A nanobody against a PilZ domain-containing protein

A leucine on one of the target's helices lay at the heart of this site, with the nanobody's loops gathered around it. The target was a PilZ domain-containing protein from unclassified Elusimicrobiota. Every structure was modelled, and every effect came from comparing computed interfaces, with nothing measured in a laboratory.

The target sequence was: MSPSRDKEYLPVSIRISMEESPFWGRIMAISPEKVELLSQFEFKKDKMLALEFELCGEKLEDIRGVVAAVLKDACGYFHYSLNLSDHNQQKALLEKILRLTAKT

The starting nanobody was: EVQLVESGGGLVQAGGSLRLFCAASGFTYDNPSSAWLRQAPGKRREWVALIFRNGITEYADSVKDRFTISRDNAKNTVSLQMNSLKPEDTAIYFCARVDFLPGVLWGQGTQVTVSS

Backbone model:
């Protein structure tokens, strides 16, 4: 019997450079302008991260955000707030969110 | 619990104007990205106007220069001014507010009918 999860999240692949293997994390919240991210890997404030994840069965690639804030919890996991400032990206993300969440 | 309520729909002659309003109950001080969408009979729901947290706006080609989305943060409302209306604009109009997934709020819709 699998344990219940306390909170919904999206698994995410995190890339800081094309030359390195990606890191892993969890998207805890997302909007066109901001991502709340959880990871055991340390990224510096102001670092540009490229995200790849699936939303409602559709793959989103190269979603770029900058680390605006970081907090390390008691278990050693890092909690990030990422700012997504590119307008074309915000528009594309908003369009997909609206399409994927429209029920009728 | 926050809910969105659309108003301002109705019947209008072609060439006329109409203004839609979207109000959020449970008032907040935030101004999230918001959208107006429409669904004509037998068609998919499609966005027509977007307004982003920073106030930038975008419009579908079919309504550009005729529709204007605006936000009144003091009243926690988003509105859609629709000018030079055409029969093809006939649809149910929905507003949506996007904060954080899974937190997309949708209104129940308001009918706009444009007679020729």
């Amino acid at each position: 019997m699998s344990p219940s999860r306390d909170k919904e999240y999206l698994p995410v692949s995190i890339r800081i450079s094309m030359e390195e293997s990606p890191f892993w994390g969890r998207i805890m919240a997302i909007s066109p302008e901001k991502v709340e991210l959880l990871s055991q890997f340390e990224f510096k404030k102001d670092k540009m991260l490229a995200l790849e994840f699936e939303l409602c069965g559709e793959k989103l690639e190269d979603i770029r955000g900058v680390v605006a804030a970081v907090l390390k919890d008691a278990c050693g996991y890092f909690h990030y707030s990422l700012n997504l400032s590119d307008h074309n990206q915000q528009k594309a993300l908003l369009e997909k969110i609206l399409r994927l969440t429209a029920k009728t | 619990e926050v809910q969105l309520v659309e108003s301002g729909g109705g019947l209008v002659q072609a060439g006329g104007s109409l203004r839609l309003f979207c109000a959020a109950s449970g008032f907040t001080y935030d101004n999230p990205s918001s959208a107006w969408l429409r669904q004509a009979p037998g068609k998919r729901r499609e966005w027509v106007a977007l307004i982003f947290r920073n106030g930038i706006t975008e419009y579908a080609d079919s309504v550009k220069d005729r529709f204007t989305i605006s936000r009144d943060n003091a009243k926690n409302t988003v509105s859609l001014q629709m000018n030079s209306l055409k029969p093809e604009d006939t649809a149910i109009y929905f507003c949506a507010r996007v904060d954080f997934l899974p937190g997309v709020l949708w209104g129940q819709g308001t009918q706009v009918t444009v007679s020729s």

Numbering runs sequentially along each chain, without an antibody scheme. That leucine was the target's Leu94, on a helix running from His87 to Thr101. The binder's CDR1, CDR2 and framework lay along this helix, while CDR3 reached a neighbouring strand around the target's Ile30. Each step altered the running best, initially the starting nanobody, and was compared with it.

We began with Phe52Tyr in CDR2, where the phenylalanine rested against the target's His87, Gln90, Lys91 and Leu94. Predicted affinity decreased sharply. No reliable binding pose emerged, so we can only infer that the added hydroxyl was hard to accommodate against the helix.

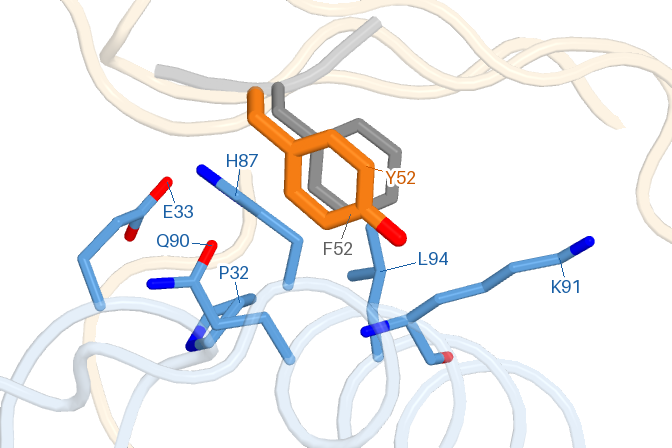
Phe52Tyr beside the target's His87, Gln90, Lys91 and Leu94, with the old side chain gray, the new one orange and target residues blue. Each close-up shows one of several predicted models, with close polar atoms joined by dashes; a bond that most other predictions lack is treated as absent in the text.

Next came Leu50Glu + Phe100Gln. Leu50 in CDR2 touched the target's Leu94, and Phe100 in CDR3 covered its Ala29, Ile30, Ser31 and Lys34. The pair ranked far lower, and the complex could not be modelled with confidence. Burying a charge against a leucine is usually costly, but neither substitution was tested alone.

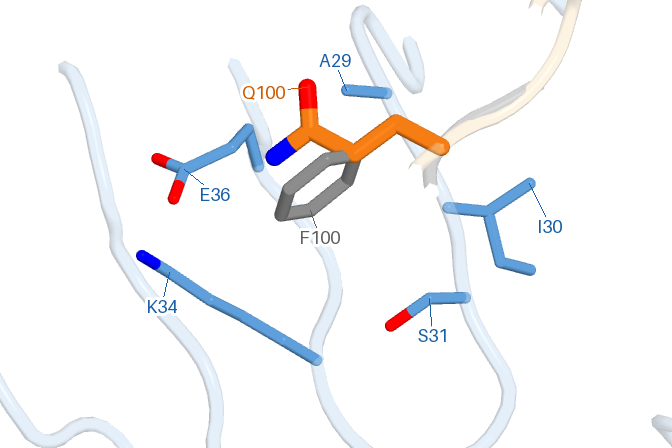
Phe100Gln with the target's Ala29, Ile30, Ser31 and Lys34.

Val98Ser + Val104Leu changed two CDR3 valines, the first touching the target's Pro32, Leu94 and Ile97, the second its Thr101. This was predicted to diminish binding greatly. The pose was uncertain; serine may have left a hydrophobic patch poorly covered, or leucine may have crowded the helix.

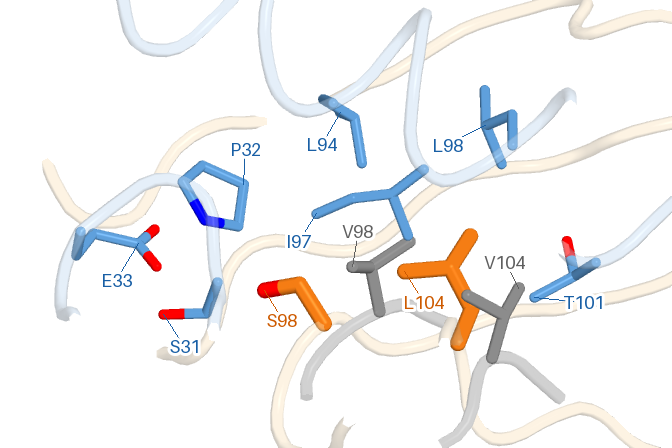
Val98Ser + Val104Leu near the target's Pro32, Leu94, Ile97 and Thr101.

Leu101Met altered a CDR3 residue that lay against the target's Ile30, Leu55 and Ile97 and made a backbone-to-backbone hydrogen bond with Ile30. Predicted affinity was essentially unchanged, and leucine stayed. Methionine kept that bond and the contacts with Ile30 and Leu55 but lost Ile97, while the binder's Ser33 picked up the target's Pro32. The two hydrophobic side chains seemed to serve about equally well.

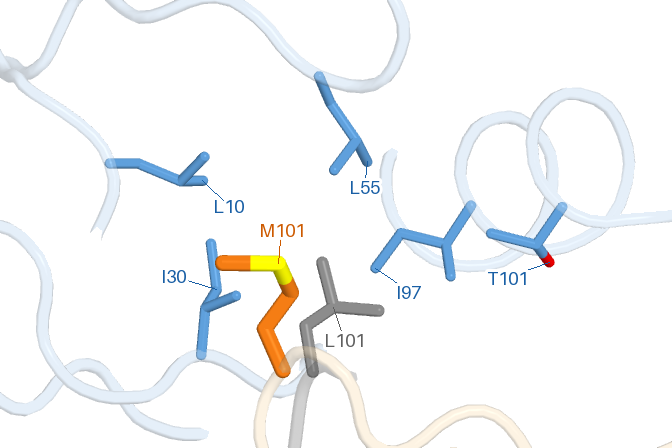
Leu101Met among the target's Ile30, Leu55 and Ile97.

Phe52Glu replaced the CDR2 ring that lay on the target's His87, Gln90, Lys91 and Leu94. It ranked far lower, with no dependable pose. Although glutamate could in principle pair with Lys91, it probably could not replace a flat, nonpolar surface.

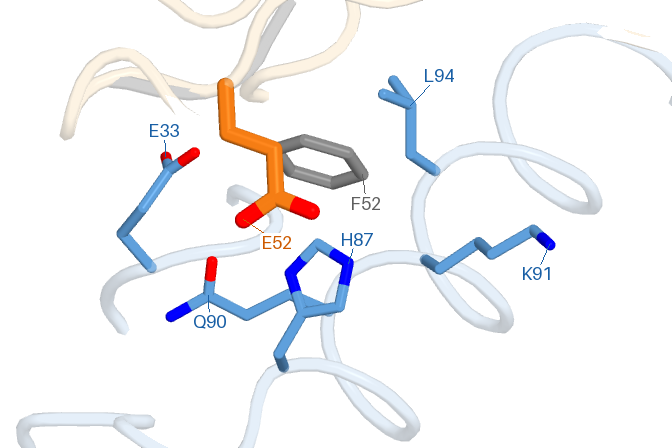
Phe52Glu, laid onto the earlier design's pose, with the target's His87, Gln90, Lys91 and Leu94.

With Glu58Pro we moved to a CDR2 residue that hydrogen-bonded to the target's His87 and formed a salt bridge with its Lys91. A steep decrease in predicted affinity followed, and the binder's placement became uncertain. Proline can make neither side-chain interaction, and it may also have strained the backbone.

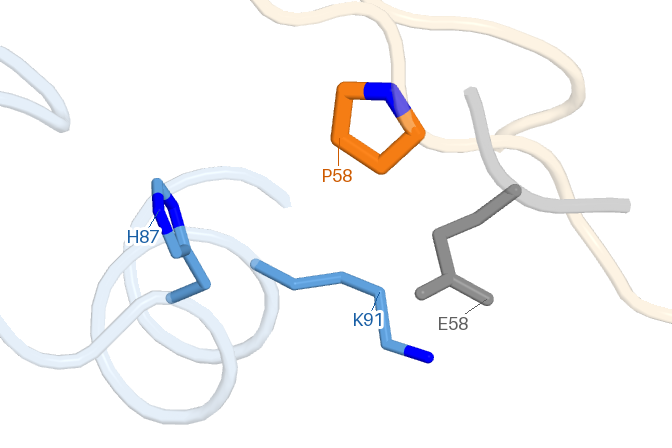
Glu58Pro opposite the target's His87 and Lys91.

Leu50Trp enlarged the CDR2 side chain that touched the target's Leu94. The variant ranked far below the running best. There was no trustworthy pose to inspect, but the indole was plausibly too large for the space beside the helix.

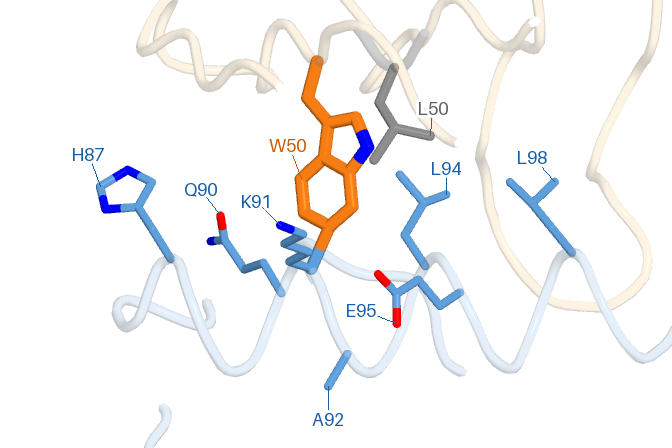
Leu50Trp near the target's Lys91, Leu94, Glu95 and Leu98.

Val98Trp put the same large ring in CDR3, where valine sat among the target's Pro32, Leu94 and Ile97. It was predicted to diminish binding severely and gave no credible complex. Taken with the earlier serine variant, this suggested a preference for a compact hydrophobic residue.

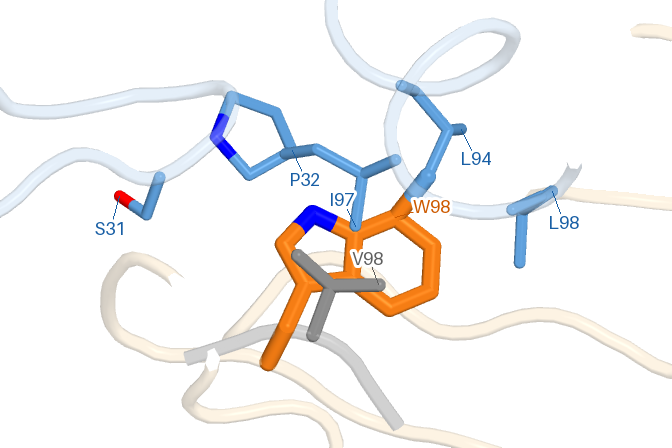
Val98Trp among the target's Pro32, Leu94 and Ile97.

Leu101Tyr revisited the CDR3 leucine that touched the target's Ile30, Leu55 and Ile97. Predicted affinity increased, and this became the running best. Tyrosine kept the backbone bond to Ile30 and lay against Leu55, Ile97 and now the target's Thr101. Elsewhere, the binder's Val98 reached the target's Leu98 and its Arg53 gained a backbone hydrogen bond with the target's Glu33, although its Trp106 lost one to Thr101. The ring probably spanned the space between strand and helix better than leucine or methionine.

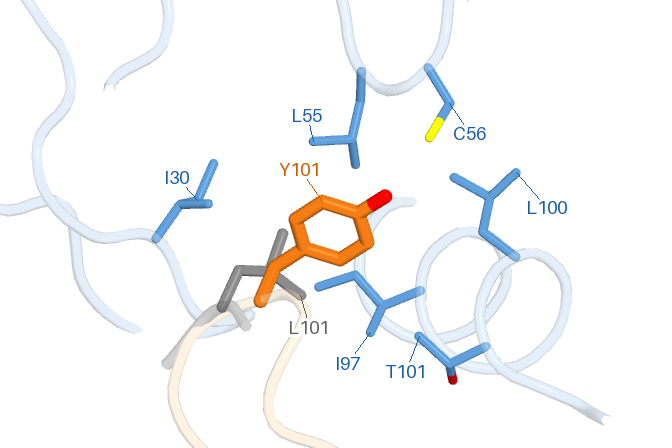
Leu101Tyr with the target's Ile30, Leu55, Ile97 and Thr101.

On that background came Phe100Asn + Pro102Phe in CDR3. Phe100 then touched the target's Met1, Ala29, Ile30 and Ser31, while Pro102 only grazed its Thr101. The pair ranked higher, and both were carried forward. Asn100 stayed against Ala29 and Ile30, Phe102 spread over the target's Glu8, Tyr9, Leu10, Met28 and Ala29, and the binder's Trp106 regained its hydrogen bond. The new aromatic footprint was an attractive explanation, though this step could not separate the two substitutions.

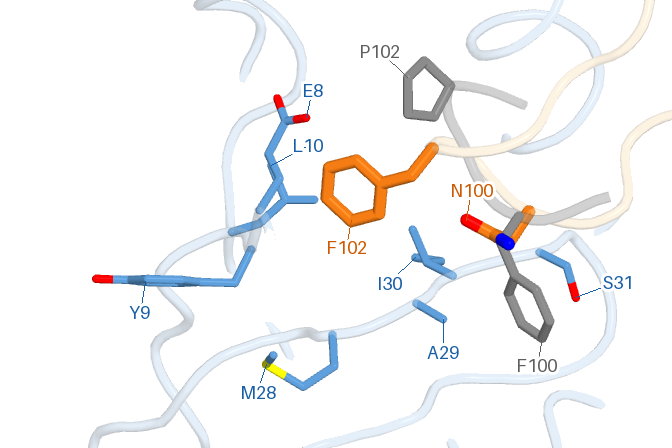
Phe100Asn + Pro102Phe with the target's Glu8, Tyr9, Leu10, Met28, Ala29 and Ile30.

Ser33Tyr changed a CDR1 residue that hydrogen-bonded to the target's Glu33 and touched its Leu94. Here predicted affinity decreased. Yet tyrosine kept both partners, reached the target's Pro32 and added a bond to the Glu33 backbone. The binder's Asn100 shifted from the target's Ala29 to Ser31, but the contacts did not clearly explain the decrease.

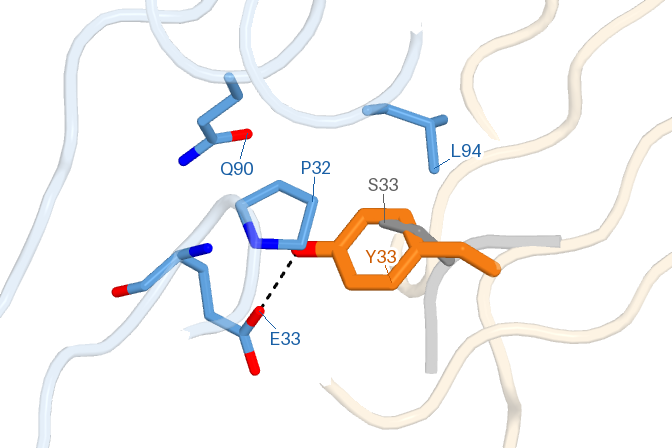
Ser33Tyr beside the target's Pro32, Glu33 and Leu94.

Phe52Trp + Asp99Glu lengthened two side chains. Phe52 lay on the target's His87, Gln90, Lys91 and Leu94, whereas Asp99 in CDR3 by now only brushed its Ser31. The combination ranked far lower. Tryptophan kept the ring's partners and added the target's Pro32, and Glu99 remained peripheral. However, the binder's Ser33, Ala35 and Ile56 lost the target's Leu94, Leu98 and His87, respectively. The larger ring may have wedged its neighbours off the helix, though it was not tested alone.

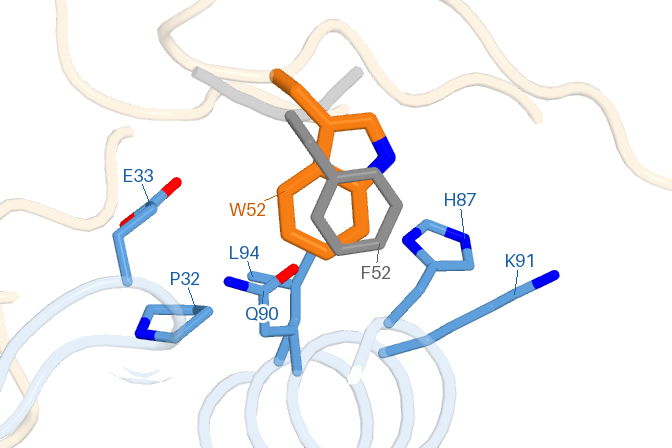
Phe52Trp with the target's Pro32, His87, Gln90, Lys91 and Leu94.

Ile56Arg replaced a CDR2 residue resting on the target's His87. It ranked about level with the running best and was not adopted. Arginine kept that contact and hydrogen-bonded to the target's Gln90, but the binder's Phe52 and Glu58 lost their contact and hydrogen bond, respectively, with His87. The gains and losses apparently cancelled.

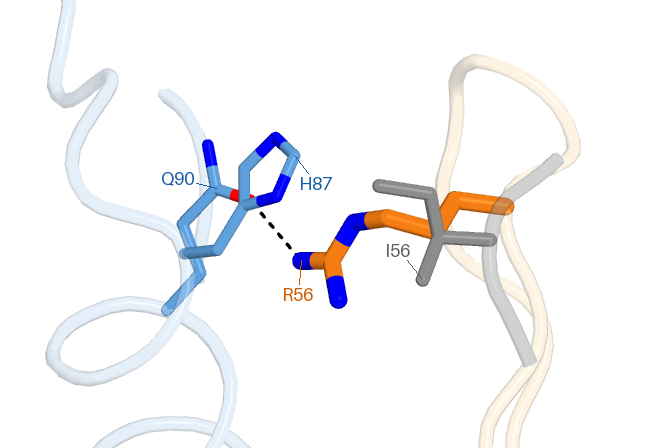
Ile56Arg next to the target's His87 and Gln90.

Ala35Leu + Phe52Tyr combined a change in CDR1, where alanine touched the target's Leu98, with one at the ring covering its His87, Gln90, Lys91 and Leu94. Predicted affinity decreased drastically, and no convincing pose was found. Since Tyr52 alone had done the same earlier, we learned little about Leu35.

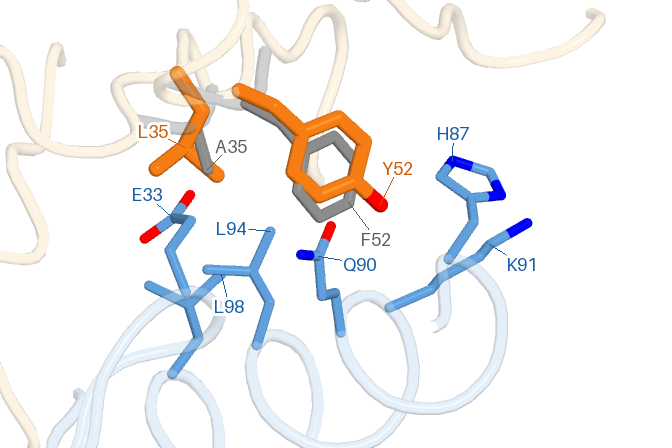
Ala35Leu + Phe52Tyr with the target's His87, Gln90, Lys91, Leu94 and Leu98.

Ser33Gly + Leu50Phe altered two binder residues touching the target's Leu94, the serine also bonding to its Glu33. Together they were predicted to diminish binding substantially. Glycine lost the hydrogen bond and the Leu94 contact. Phe50 still met Leu94, but the binder's Ile56 left the target's His87 and its Trp106 lost the bond to the target's Thr101, despite a few new contacts elsewhere. The missing hydroxyl, the extra bulk or both could have been responsible.

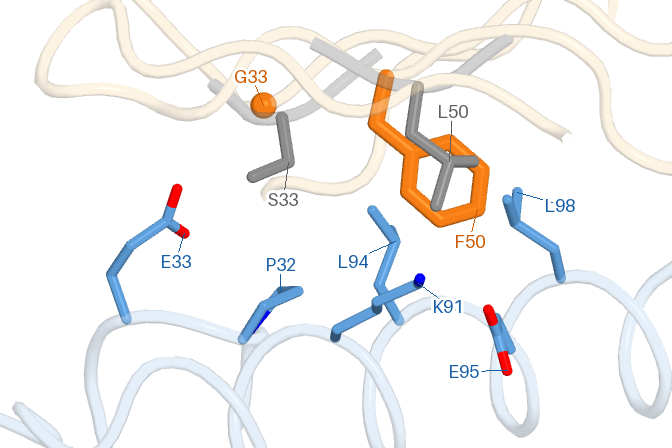
Ser33Gly + Leu50Phe with the target's Pro32, Glu33 and Leu94.

Asp99Pro changed the CDR3 residue that just skimmed the target's Ser31. This was predicted to boost binding, and it joined the running best. Proline itself made hardly any contact, but the binder's Asn100 now hydrogen-bonded to the backbone of the target's Ile30, Tyr101 settled against Ile30, and the binder's Ser33 met the target's Pro32. Proline probably helped indirectly, by holding the loop in a shape that suited the strand.

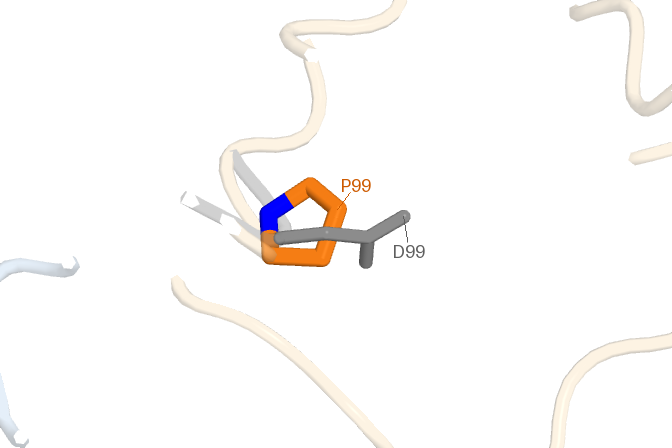
Asp99Pro in the binder, with no target residue close enough to be drawn.

Then came Glu58Gln + Asn100Met. Glu58 paired with the target's His87 and Lys91, while Asn100 touched its Ala29 and bonded to its Ile30 backbone. The design ranked much lower. Glutamine kept the His87 bond but could not form the salt bridge, methionine lost the bond to Ile30, and the binder's Phe102 slipped off the target's Met28 and Ala29. Either lost polar interaction might have mattered.

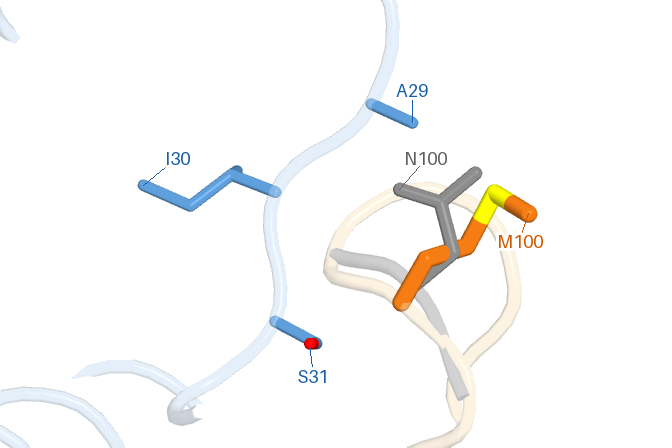
Asn100Met beside the target's Ala29, Ile30 and Ser31.

Glu58Tyr + Phe102Leu replaced both the binder's partner for His87 and Lys91 and the ring covering the target's Glu8, Tyr9, Leu10, Met28 and Ala29. Predicted affinity decreased. Tyr58 merely leaned on Lys91, Leu102 scarcely reached Glu8, and the binder's Asn100 lost its hold on the strand. Both ends of the interface seemed to suffer, so neither substitution could take the blame alone.

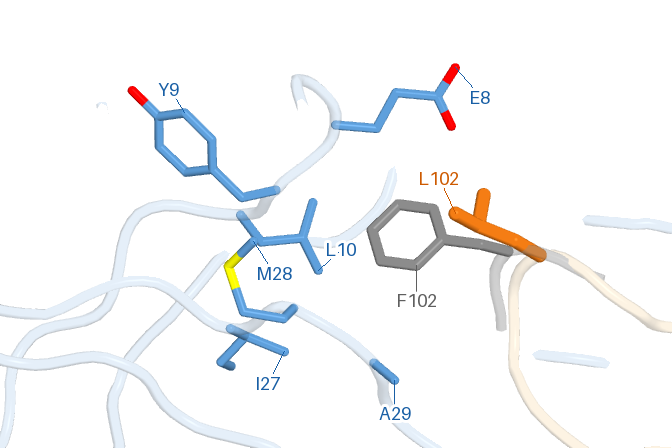
Phe102Leu with the target's Glu8, Tyr9, Leu10, Met28 and Ala29.

Asn100Leu changed only the CDR3 residue that touched the target's Ala29 and bonded to its Ile30 backbone. It ranked lower. Leucine made only glancing contact with the strand, and the binder's Tyr101 lost a contact with the target's Leu10. Leucine is close to asparagine in size but lacks its amide, so that hydrogen bond probably mattered in this loop.

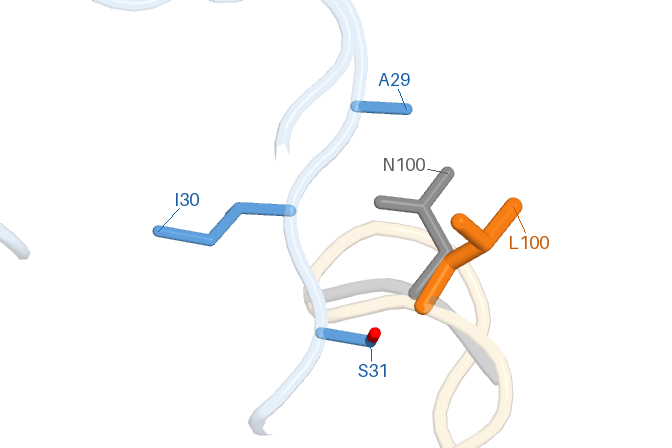
Asn100Leu facing the target's Ala29, Ile30 and Ser31.

The overall best design carried Asp99Pro + Phe100Asn + Leu101Tyr + Pro102Phe, all in CDR3. It ranked far higher than the start, and its predicted interface was confident.

Its sequence was: EVQLVESGGGLVQAGGSLRLFCAASGFTYDNPSSAWLRQAPGKRREWVALIFRNGITEYADSVKDRFTISRDNAKNTVSLQMNSLKPEDTAIYFCARVPNYFGVLWGQGTQVTVSS

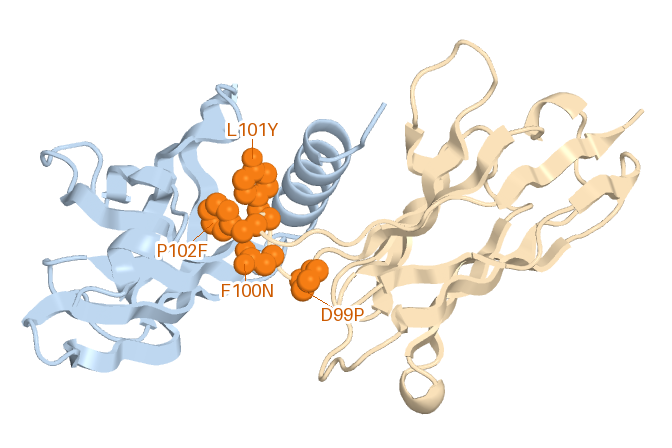
The final complex, with the target pale blue, the binder pale orange and the side chains that differ from the start as orange spheres.

So what did this target want from a binder? Along its helix, the predictions favored the original fit: Phe52 and Leu50 against the target's Leu94, compact Val98 by its Ile97, small Ser33 bonding to its Glu33, and acidic Glu58 facing its His87 and Lys91. The binder's Arg53, Trp47 and Trp106 also held the target's Glu33, Glu95 and Thr101, respectively, but were never varied.

At the strand, the predictions favored a CDR3 with proline at 99, a short hydrogen-bonding amide at 100, and aromatic rings at 101 and 102, reaching toward the target's Leu55 and Ile97 and over its Tyr9 and Met28. They argued against extra bulk at binder positions 33, 50, 52 and 98, against giving up the charge at 58, and against a purely hydrophobic side chain in place of Asn100.